# Reshaping a minibinder against YabP

Let's begin with an arginine. It sits in a loop just past a strand rich in leucine and isoleucine, a positive charge beside a greasy surface. It belongs to our target, the sporulation protein YabP from Eubacteriales.

Here is the target: MQNDTHTLILEARSSLRISGVKDIGSFSETKIILDTVMGELTVRGEELHVVGLDPDTGDFSMTGKVRSLLYSRFSSRENMIGRLFR

And here is our starting minibinder, 93 residues long: DAAGVTAYKKGNQIVLKFDPGVILIKLTLPPKKFKVSAKAKSDKDKTVEFNFEFENEDGDEFEESLEFEFDSDDEFFDAFKEALKLFVEALEQ

Here is the predicted structure of the unmutated complex.
Amino acid sequence: MQNDTHTLILEARSSLRISGVKDIGSFSETKIILDTVMGELTVRGEELHVVGLDPDTGDFSMTGKVRSLLYSRFSSRENMIGRLFR
Amino acid sequence: DAAGVTAYKKGNQIVLKFDPGVILIKLTLPPKKFKVSAKAKSDKDKTVEFNFEFENEDGDEFEESLEFEFDSDDEFFDAFKEALKLFVEALEQ
Repeated sequence: MQNDTHTLILEARSSLRISGVKDIGSFSETKIILDTVMGELTVRGEELHVVGLDPDTGDFSMTGKVRSLLYSRFSSRENMIGRLFR
Repeated sequence: DAAGVTAYKKGNQIVLKFDPGVILIKLTLPPKKFKVSAKAKSDKDKTVEFNFEFENEDGDEFEESLEFEFDSDDEFFDAFKEALKLFVEALEQ
């Protein structure tokens, strides 16, 4: 349960720190897609810059103006065919 | 069974607890004044908008917004929306 925790720390207007990140799917100055223990998380904004991801802890850091966070849960995808394909 | 979202303030952080995660929105320290509101922006898109208002030492006001979107999870969206509404109302008192 400890390692399954998704923590997101947004310091207003300047930085975002996220735990439970398994991988960075893609990134640009307007969109960053993360694979997290909560499922896919899409961060949209302006002047977004990845600072880093610690693969041992899953701690992710970025800067920029965050405008939206989209949570896409994997439970229905896991029920379909993704469970067997992996 | 109580698969909801709860929201509370801890120090200079807004804590959003949901199973199995925690979202911490840390406010810029130290603001002279701040207000936070949250409301459903679109029921069709399952979007909740936070609005943050800050005042600096010179009295200049800043307003920022942050959206949370919940793809394919109406229960999460509804719980998030209601918890935040109640939390924001409590902050104003």

Every structure and binding effect I describe comes from a computer model, with nothing measured at the bench.

At the outset, binder strand 3 pairs with the target's backbone from His6 to Ala12, and binder strand 6 pairs with it from Arg67 to Tyr71. Our arginine is target Arg13. Substitutions are always in the binder, and each variant builds on the running best.

## p.Lys26Leu, p.Ser65Ala, p.Glu67Pro and p.Glu69Leu

On strand 3, binder Lys26 forms a salt bridge with target Glu11. On strand 6, binder Ser65 only grazes the target, while Glu67 and Glu69 hydrogen-bond to its backbone.

Honestly, this mutant looks like a large step backward in predicted binding. No reliable pose emerges. Proline lacks the amide hydrogen that strand pairing needs, so I suspect it, though the lost salt bridge could also matter.

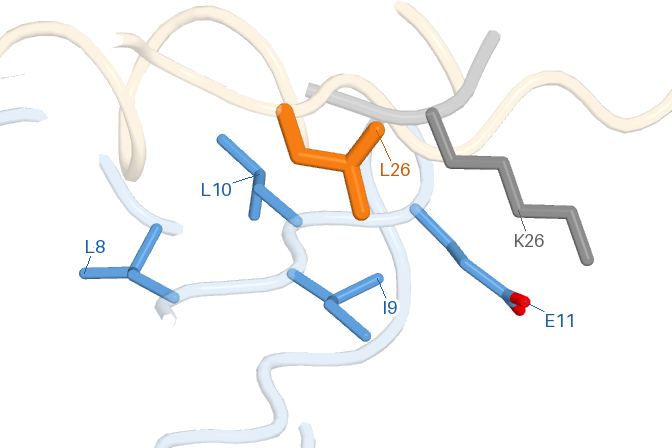
Here p.Lys26Leu is laid onto the earlier pose, with the old side chain gray, the new one orange and target Leu8 through Glu11 blue. In every panel, a dashed line is a polar contact in that particular model; the description keeps to bonds found in a majority of the models.

## p.Glu64Tyr and p.Leu66Arg

Binder Glu64, on strand 6, pairs its charge with target Arg13 and Lys65. Binder Leu66 nestles against target Leu10, Val66, Ser68 and Leu69.

Looking at this pair, the computed verdict is strongly unfavorable. The model cannot place the binder with confidence, plausibly because a charge now faces a hydrophobic patch and the salt bridges are gone.

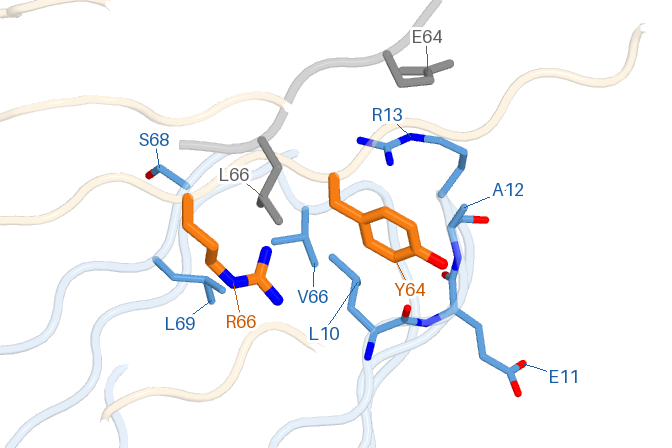
We see p.Glu64Tyr and p.Leu66Arg on the earlier pose, with target Leu10, Arg13, Val66 and Leu69.

## p.Glu69Asp and p.Phe76Ala

Binder Glu69 pairs with target Leu69 and Tyr71 and leans on Leu70. Binder Phe76, in the helix, has no steady contact across the interface.

What happens to predicted binding is that it drops sharply. There is no dependable pose to inspect. Aspartate is a poor strand former, and alanine might weaken the binder's own packing, but both explanations are guesses.

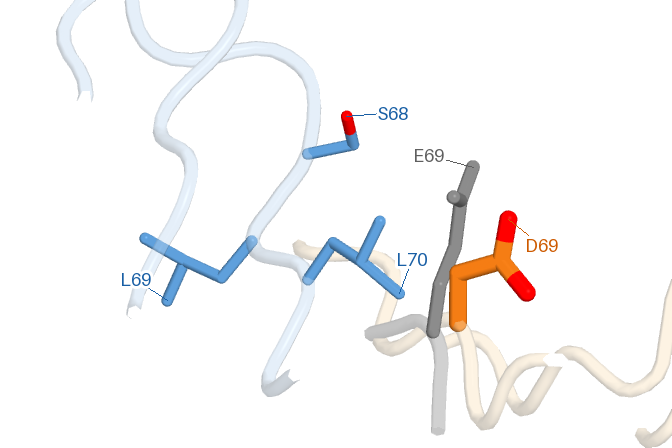
This is p.Glu69Asp with target Ser68, Leu69 and Leu70.

## p.Leu24Gln and p.Leu66Phe

Binder Leu24, on strand 3, bonds to the backbone of target Leu8 and Leu10 and rests on Ile9. Binder Leu66 occupies the patch around target Leu10 and Leu69.

In summary, the predicted direction for binding is downward. Again the placement is uncertain. Glutamine may be too polar beside target Ile9, or phenylalanine too bulky for its patch.

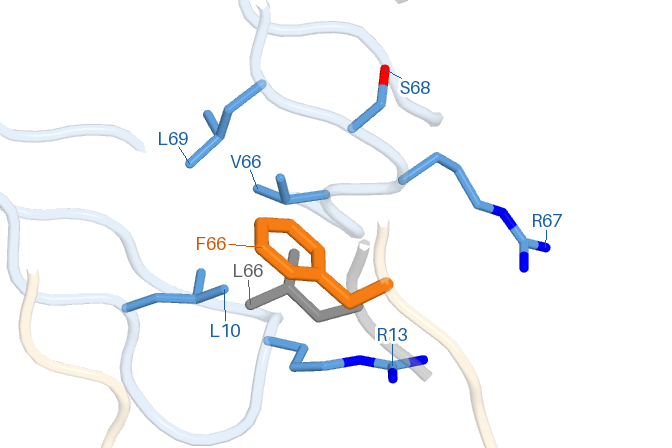
Here is p.Leu66Phe with target Leu10, Val66 and Leu69.

## p.Glu64Leu and p.Leu66Ile

We return to binder Glu64, salt-bridged to target Arg13 and Lys65, and to binder Leu66 on its hydrophobic patch.

Honestly, this mutant looks like an improvement in the model, and it becomes the running best. Binder Leu64 now lies against target Leu10, Val66 and Arg67, while binder Ile66 touches target Leu69.

Notice that strand 6 slides by two residues. Binder Ser65 takes over the backbone bonds to target Arg67 and Leu69, and binder Glu67 moves along to target Leu69 and Tyr71. Side chains alternate faces along a strand, so this change of register keeps each on its original face. My inference is that the new leucine draws the strand along by settling into the hydrophobic patch.

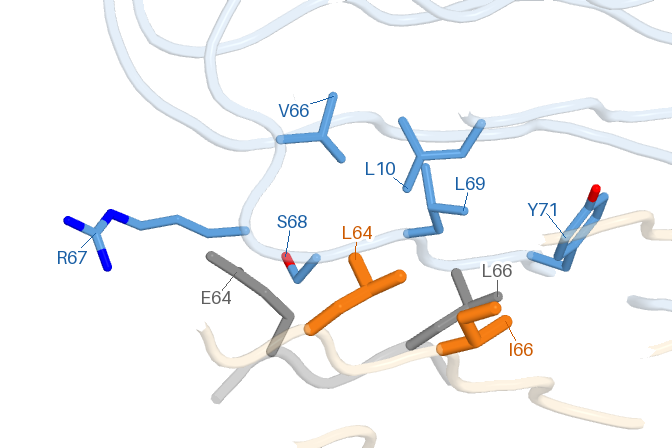
With the old binder laid onto the new pose, p.Glu64Leu and p.Leu66Ile appear beside target Leu10, Val66, Arg67 and Leu69.

## p.Glu67Val and p.Phe80Tyr

In this register, binder Glu67 lies across target Leu70, and Phe80 of the binder's helix meets target Phe74.

Looking at these two, the predicted binding verdict is unfavorable. Both contacts survive, as does the backbone pairing, and binder Ser65 even picks up target Ser68. The contacts don't explain this loss.

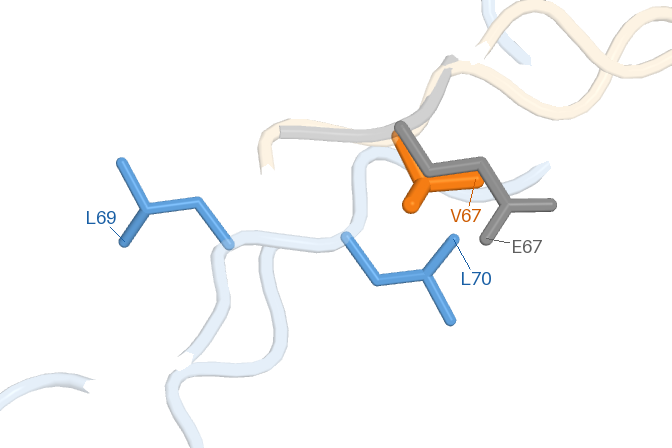
We see p.Glu67Val with target Leu69 and Leu70.

## p.Ile23Met, p.Pro30Trp, p.Glu63Leu and p.Phe80Thr

Binder Ile23, on strand 3, and Pro30, in a loop, have no steady partner in this pose. Binder Glu63 brushes target Arg67, and binder Phe80 touches target Phe74.

What happens to modelled binding is that it falls steeply. No trustworthy pose remains. Threonine in place of a large ring could unsettle the helix, but we cannot separate four substitutions.

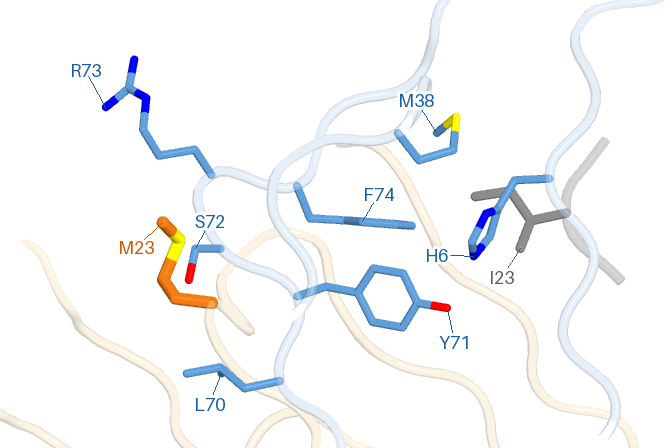
Here p.Ile23Met is laid onto the earlier pose, with target His6, Met38, Tyr71 and Phe74.

## p.Val22Ser, p.Glu63Asp, p.Ser65Ile and p.Glu67Met

Binder Val22 and Glu63 skim target His6 and Arg67, respectively. Binder Ser65 and Glu67 supply backbone pairing on strand 6.

The summary for predicted binding is no real movement, so the running best stays. Binder Ser22 gains a backbone bond to target His6, and the other contacts persist. Positions 65 and 67 probably accept these side chains because they work mainly through the backbone.

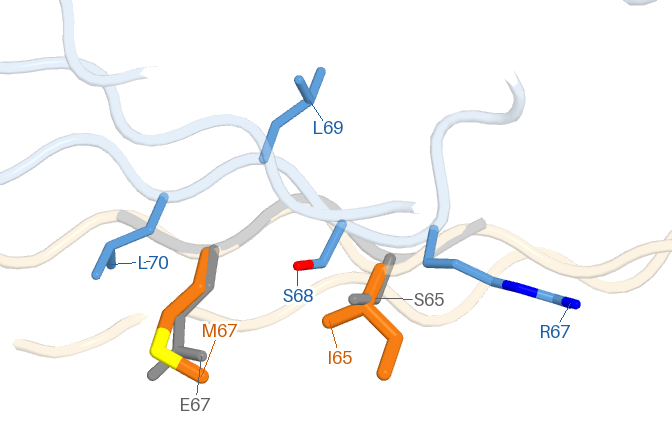
These are p.Ser65Ile and p.Glu67Met with target Arg67 through Leu70.

## p.Phe68Ala and p.Phe76Leu

Binder Phe68, on strand 6, sits against target Tyr71 and Phe74. From the helix, binder Phe76 covers target Phe74, Ser75 and Ser76.

Honestly, this mutant looks like a predicted step backward. Binder Ala68 scarcely reaches target Tyr71, binder Leu76 has no steady contact, and binder Phe80 loses target Phe74. Stripping cover from the target's two aromatic rings is the likely cost, though neither substitution is tested alone.

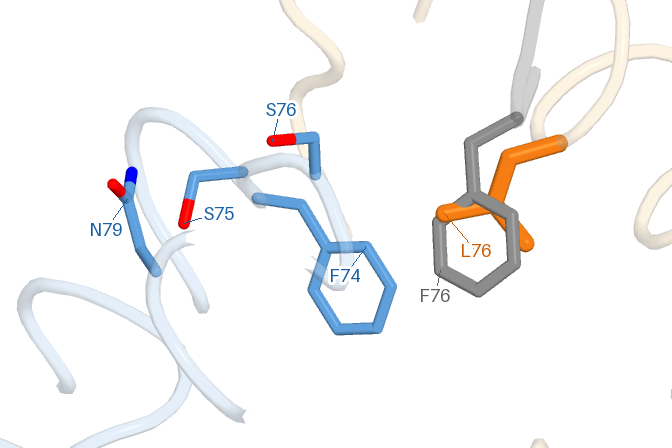
This is p.Phe76Leu with target Phe74, Ser75 and Ser76.

## p.Leu64Glu and p.Ser65Asn

Binder Leu64 rests on target Leu10, Val66 and Arg67, and binder Ser65 pairs with target Arg67 and Leu69.

Looking at this pair, the modelled verdict is heavily unfavorable. Binder Glu64 regains its salt bridge to target Arg13, binder Asn65 loses the backbone pairing, and the strand slips back toward its starting register. That supports the idea that a hydrophobic residue at 64 holds the register, although asparagine may contribute to the slip.

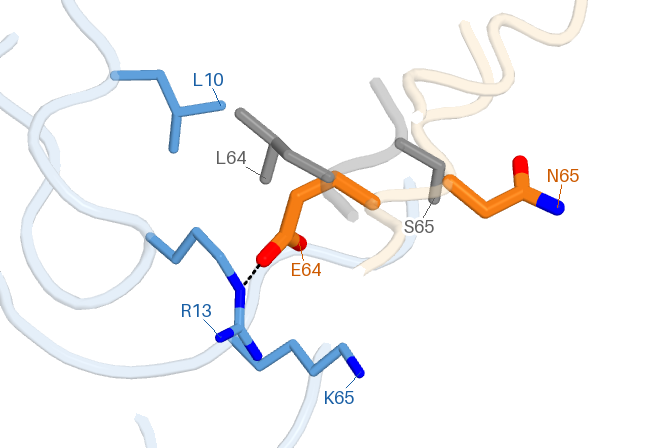
With the old binder laid onto the new pose, p.Leu64Glu and p.Ser65Asn appear beside target Leu10, Arg13 and Lys65.

## p.Asp19Pro, p.Pro20Gln, p.Asp60Glu and p.Phe76Asn

Binder loop residues Asp19 and Pro20 have no steady target contact, nor does Asp60 on strand 6. Binder Phe76 lies over target Phe74 through Ser76.

What happens to predicted binding is that it goes up, and we carry all four forward. Binder Gln20 forms a backbone bond with target His6, touches target Met38 and hydrogen-bonds to the backbone of target Ser75. Binder Pro19 and Glu60 make no steady contact, and Asn76 makes only a glancing one. Binder Glu69 and Phe80 lose their packing on target Leu70 and Phe74, respectively. Replacing proline at 20 frees a backbone amide and adds a polar side chain, which may outweigh those losses, but the credit belongs to the set.

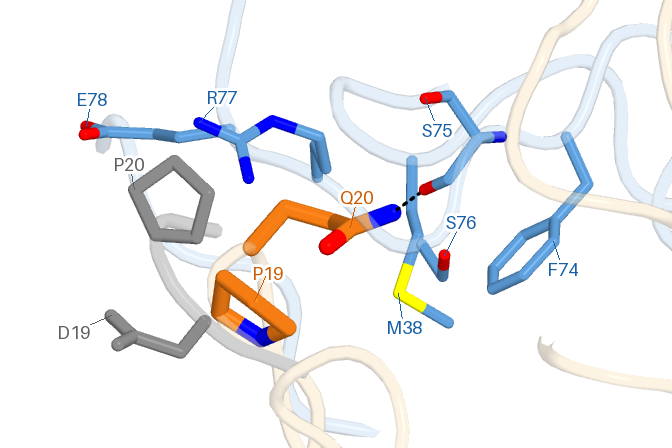
With the old binder laid onto the new pose, p.Asp19Pro and p.Pro20Gln appear beside target Met38, Phe74 and Ser75.

## p.Glu69Val and p.Asp71Trp

Binder Glu69 now bonds to the backbone of target Tyr71, Arg73 and Phe74. In the following loop, binder Asp71 brushes those last two.

To summarize, expected binding moves in neither direction, and we keep neither substitution. Binder Val69 retains the backbone bonds. Binder Trp71 lies against target Arg73 and Ser75 and hydrogen-bonds to the arginine's backbone. Apparently, extra contact at this loop need not pay.

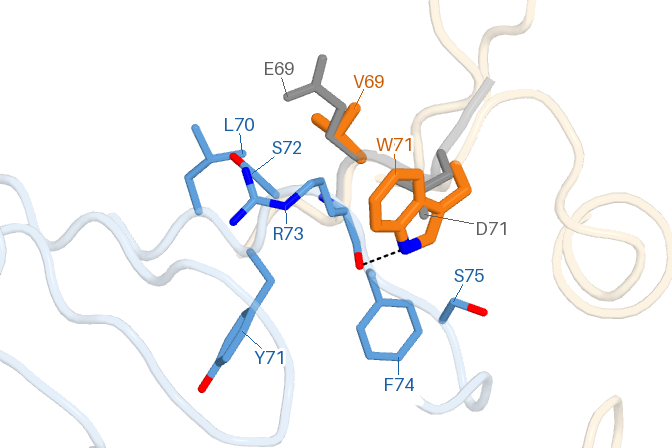
Here are p.Glu69Val and p.Asp71Trp with target Leu70 through Ser75.

## p.Asp1Ser and p.Asn56Glu

Neither binder Asp1, at the chain's tip, nor Asn56, on strand 5, holds any steady target contact.

Honestly, this mutant looks like a predicted improvement, and it becomes the running best. Binder Glu56 forms a salt bridge with target Arg13, and binder Glu60 now engages that arginine too. Glutamate's reach and charge probably explain the gain, since binder Ser1 makes no contact, though the two changes arrive together.

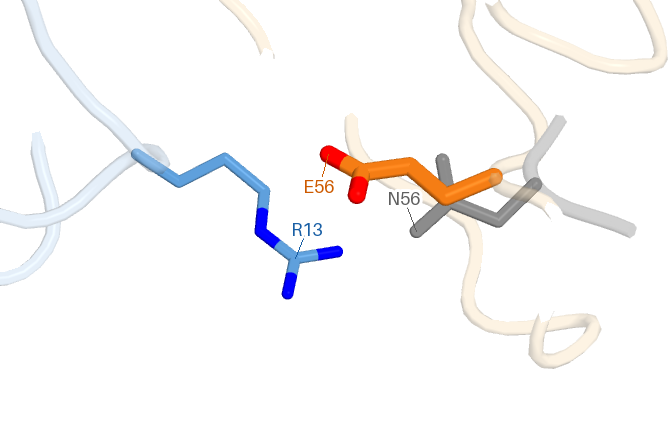
We see p.Asn56Glu with target Arg13.

## p.Gly21Asp, p.Ser65Glu, p.Ile66Phe and p.Asn76Phe

Binder Gly21, on strand 3, grazes target His6 and Met38. Binder Ser65 pairs with the target strand, binder Ile66 touches target Leu69, and binder Asn76 now hydrogen-bonds to target Ser76.

Looking at these four, the predicted verdict is strongly unfavorable. The pose shifts, binder Gln20 loses its bond to target His6, and binder Lys26 leaves target Ile9. Positions 65 and 66 keep their partners, while binder Phe76 touches target Ser76 without a hydrogen bond. Added bulk at 21 or 66 may be displacing the binder.

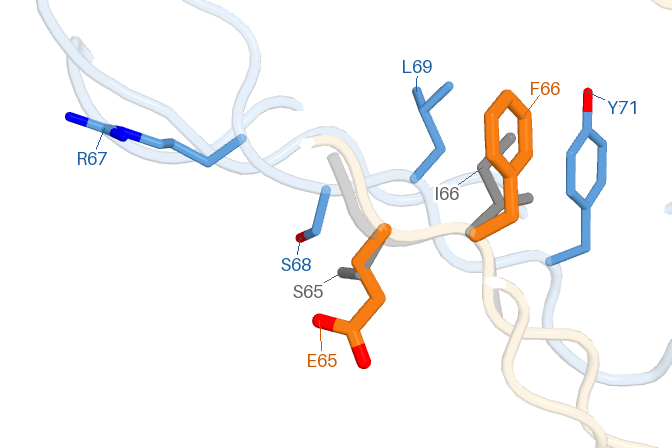
These are p.Ser65Glu and p.Ile66Phe with target Arg67, Ser68, Leu69 and Tyr71.

## p.Pro19Glu, p.Glu60Gln, p.Ser65Val and p.Asp74Ser

Binder Glu60 has a salt bridge to target Arg13, and binder Ser65 pairs with target Arg67 and Leu69. Binder loop residues Pro19 and Asp74 make little or no contact.

What happens to computed binding is that it plunges. The pose moves, binder Gln60 loses the salt bridge, and binder Val65 ends up unpaired near target Leu8 and Ile9. Since the similarly branched isoleucine is tolerated at 65 in an earlier variant, I suspect the lost charge or the combination more than valine alone.

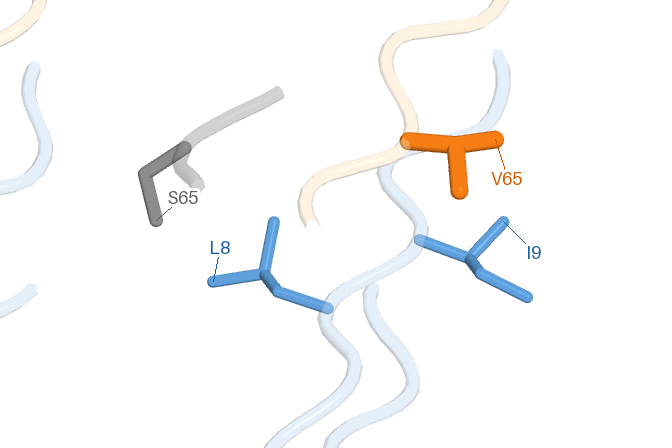
With the old binder laid onto the new pose, p.Ser65Val appears beside target Leu8 and Ile9.

## p.Leu24Ile, p.Glu63Gln, p.Glu67Arg and p.Asp71Arg

Binder Leu24 and Glu67 pair with the target's strands and rest on its Ile9 and Leu70, respectively. Binder Glu63 and Asp71 only skim the surface.

The summary here is no predicted change, and the running best stands. The new residues keep those contacts. Isoleucine preserves the hydrophobic character at 24, and arginine's long stem probably covers target Leu70 much as glutamate's does.

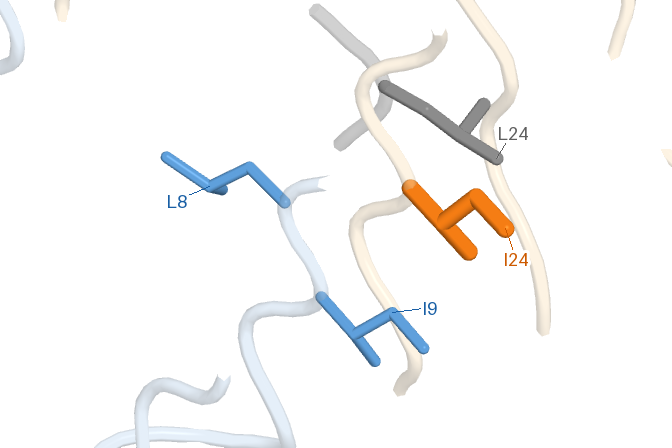
This is p.Leu24Ile with target Leu8 and Ile9.

## p.Ile23Met and p.Ser65Gln

In the running best, binder Ile23 touches target Leu8 and Tyr71, spanning both target strands. Binder Ser65 pairs with target Arg67 and Leu69.

Honestly, the model makes this mutant look like a step backward. Binder Met23 loses target Leu8, while binder Gln65 keeps its pairing and adds target Ser68. Elsewhere, binder Glu60 and Leu64 lose packing on target Arg13 and Val66, respectively. Flexible methionine may fill the space less well than branched isoleucine.

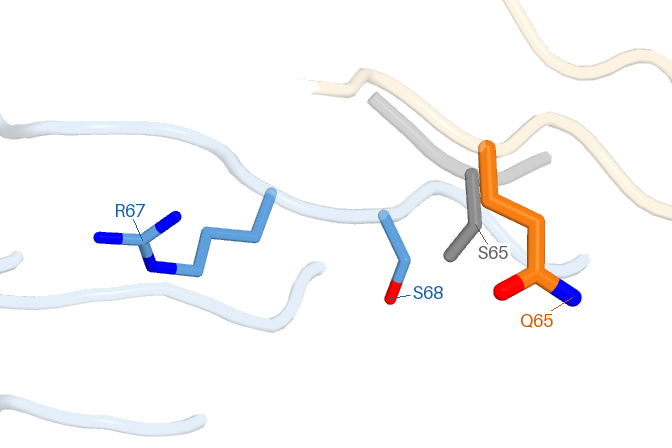
Here is p.Ser65Gln with target Arg67 and Ser68.

## p.Ala2Pro and p.Ser65Gln

Binder Ser65, with its backbone pairing, again becomes glutamine. This time the accompanying change is at binder Ala2, which has no steady target contact.

Looking at this pair, the predicted verdict is neutral, and neither is carried forward. Binder Gln65 behaves as before, and Pro2 stays out of the interface. So glutamine seems harmless, which points to p.Ile23Met as the previous variant's liability.

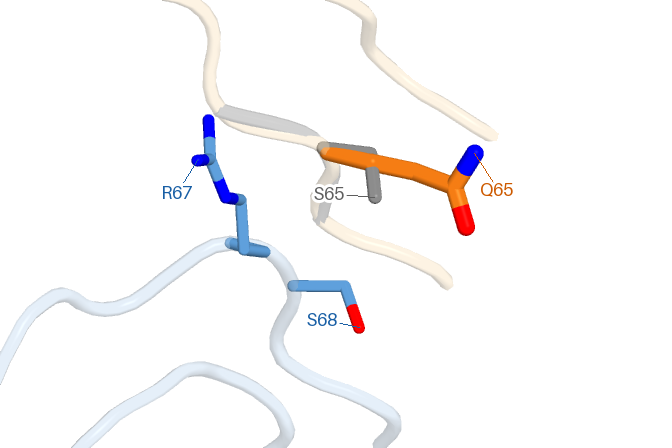
We see this variant's p.Ser65Gln with target Arg67 and Ser68.

## p.Pro19Trp and p.Val22Glu

Binder Pro19 has no steady partner, while binder Val22 bonds to the backbone of target His6 and Leu8.

What happens to expected binding is that it goes down, so both are left behind. Binder Glu22 keeps the pairing, binder Trp19 reaches target Phe74 and Ser75, and binder Asp74 gains a bond to target Ser76. These contacts don't account for the decline. Perhaps proline and valine better support the local backbone shape.

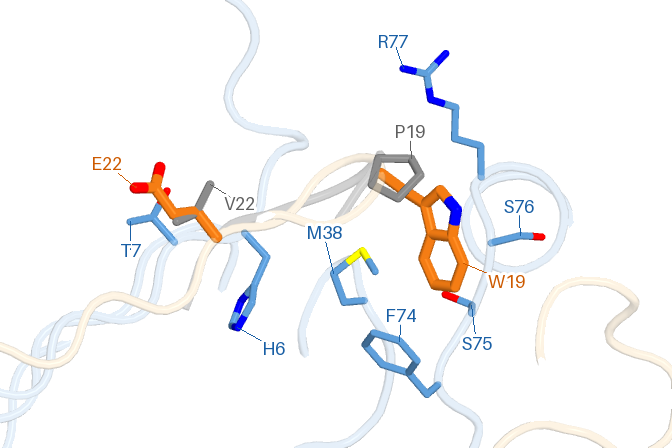
These are p.Pro19Trp and p.Val22Glu with target His6, Thr7, Met38, Phe74 and Ser75.

## What YabP asks of a binder

The overall best combines p.Asp1Ser, p.Asp19Pro, p.Pro20Gln, p.Asn56Glu, p.Asp60Glu, p.Glu64Leu, p.Leu66Ile and p.Phe76Asn. It is predicted to bind far better than the starting design, with a confidently modelled interface.

Here is its sequence: SAAGVTAYKKGNQIVLKFPQGVILIKLTLPPKKFKVSAKAKSDKDKTVEFNFEFEEEDGEEFELSIEFEFDSDDENFDAFKEALKLFVEALEQ

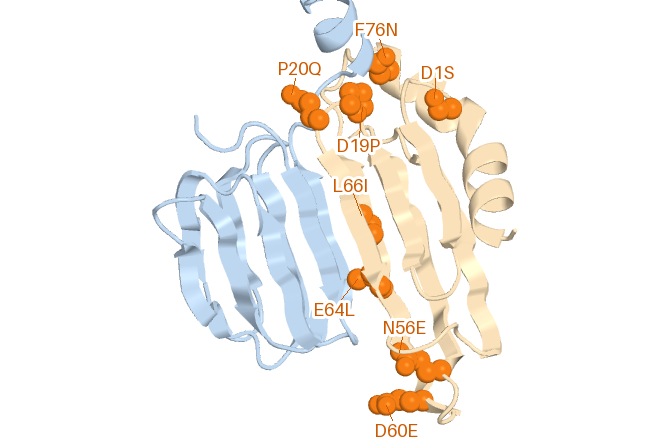
The whole final complex shows the target in pale blue, the binder in pale orange and the side chains that differ from the start as orange spheres.

So what do the predictions favor? First, they favor backbone pairing with both target strands, through binder positions 22, 24 and 26 on one side and 65, 67 and 69 on the other. Several of these accept other side chains, and glutamine at 20 accompanies an extra backbone bond.

Second, they favor well-fitted hydrophobic side chains. Binder Leu64 lies on target Leu10 and Val66, where it appears to set the register. Binder Ile66 meets target Leu69, binder Ile23 spans target Leu8 and Tyr71, and binder Phe68 covers target Tyr71 and Phe74.

Third, they favor matched charges, with binder Lys26 beside target Glu11 and binder glutamates at 56 and 60 around target Arg13.

Remembering that these substitutions come in groups, the predictions argue against proline in a pairing strand, arginine or phenylalanine at binder position 66, methionine at 23 and a tiny side chain at 68. They also argue against reaching for our arginine from position 64, which is better left hydrophobic while 56 and 60 supply the charge.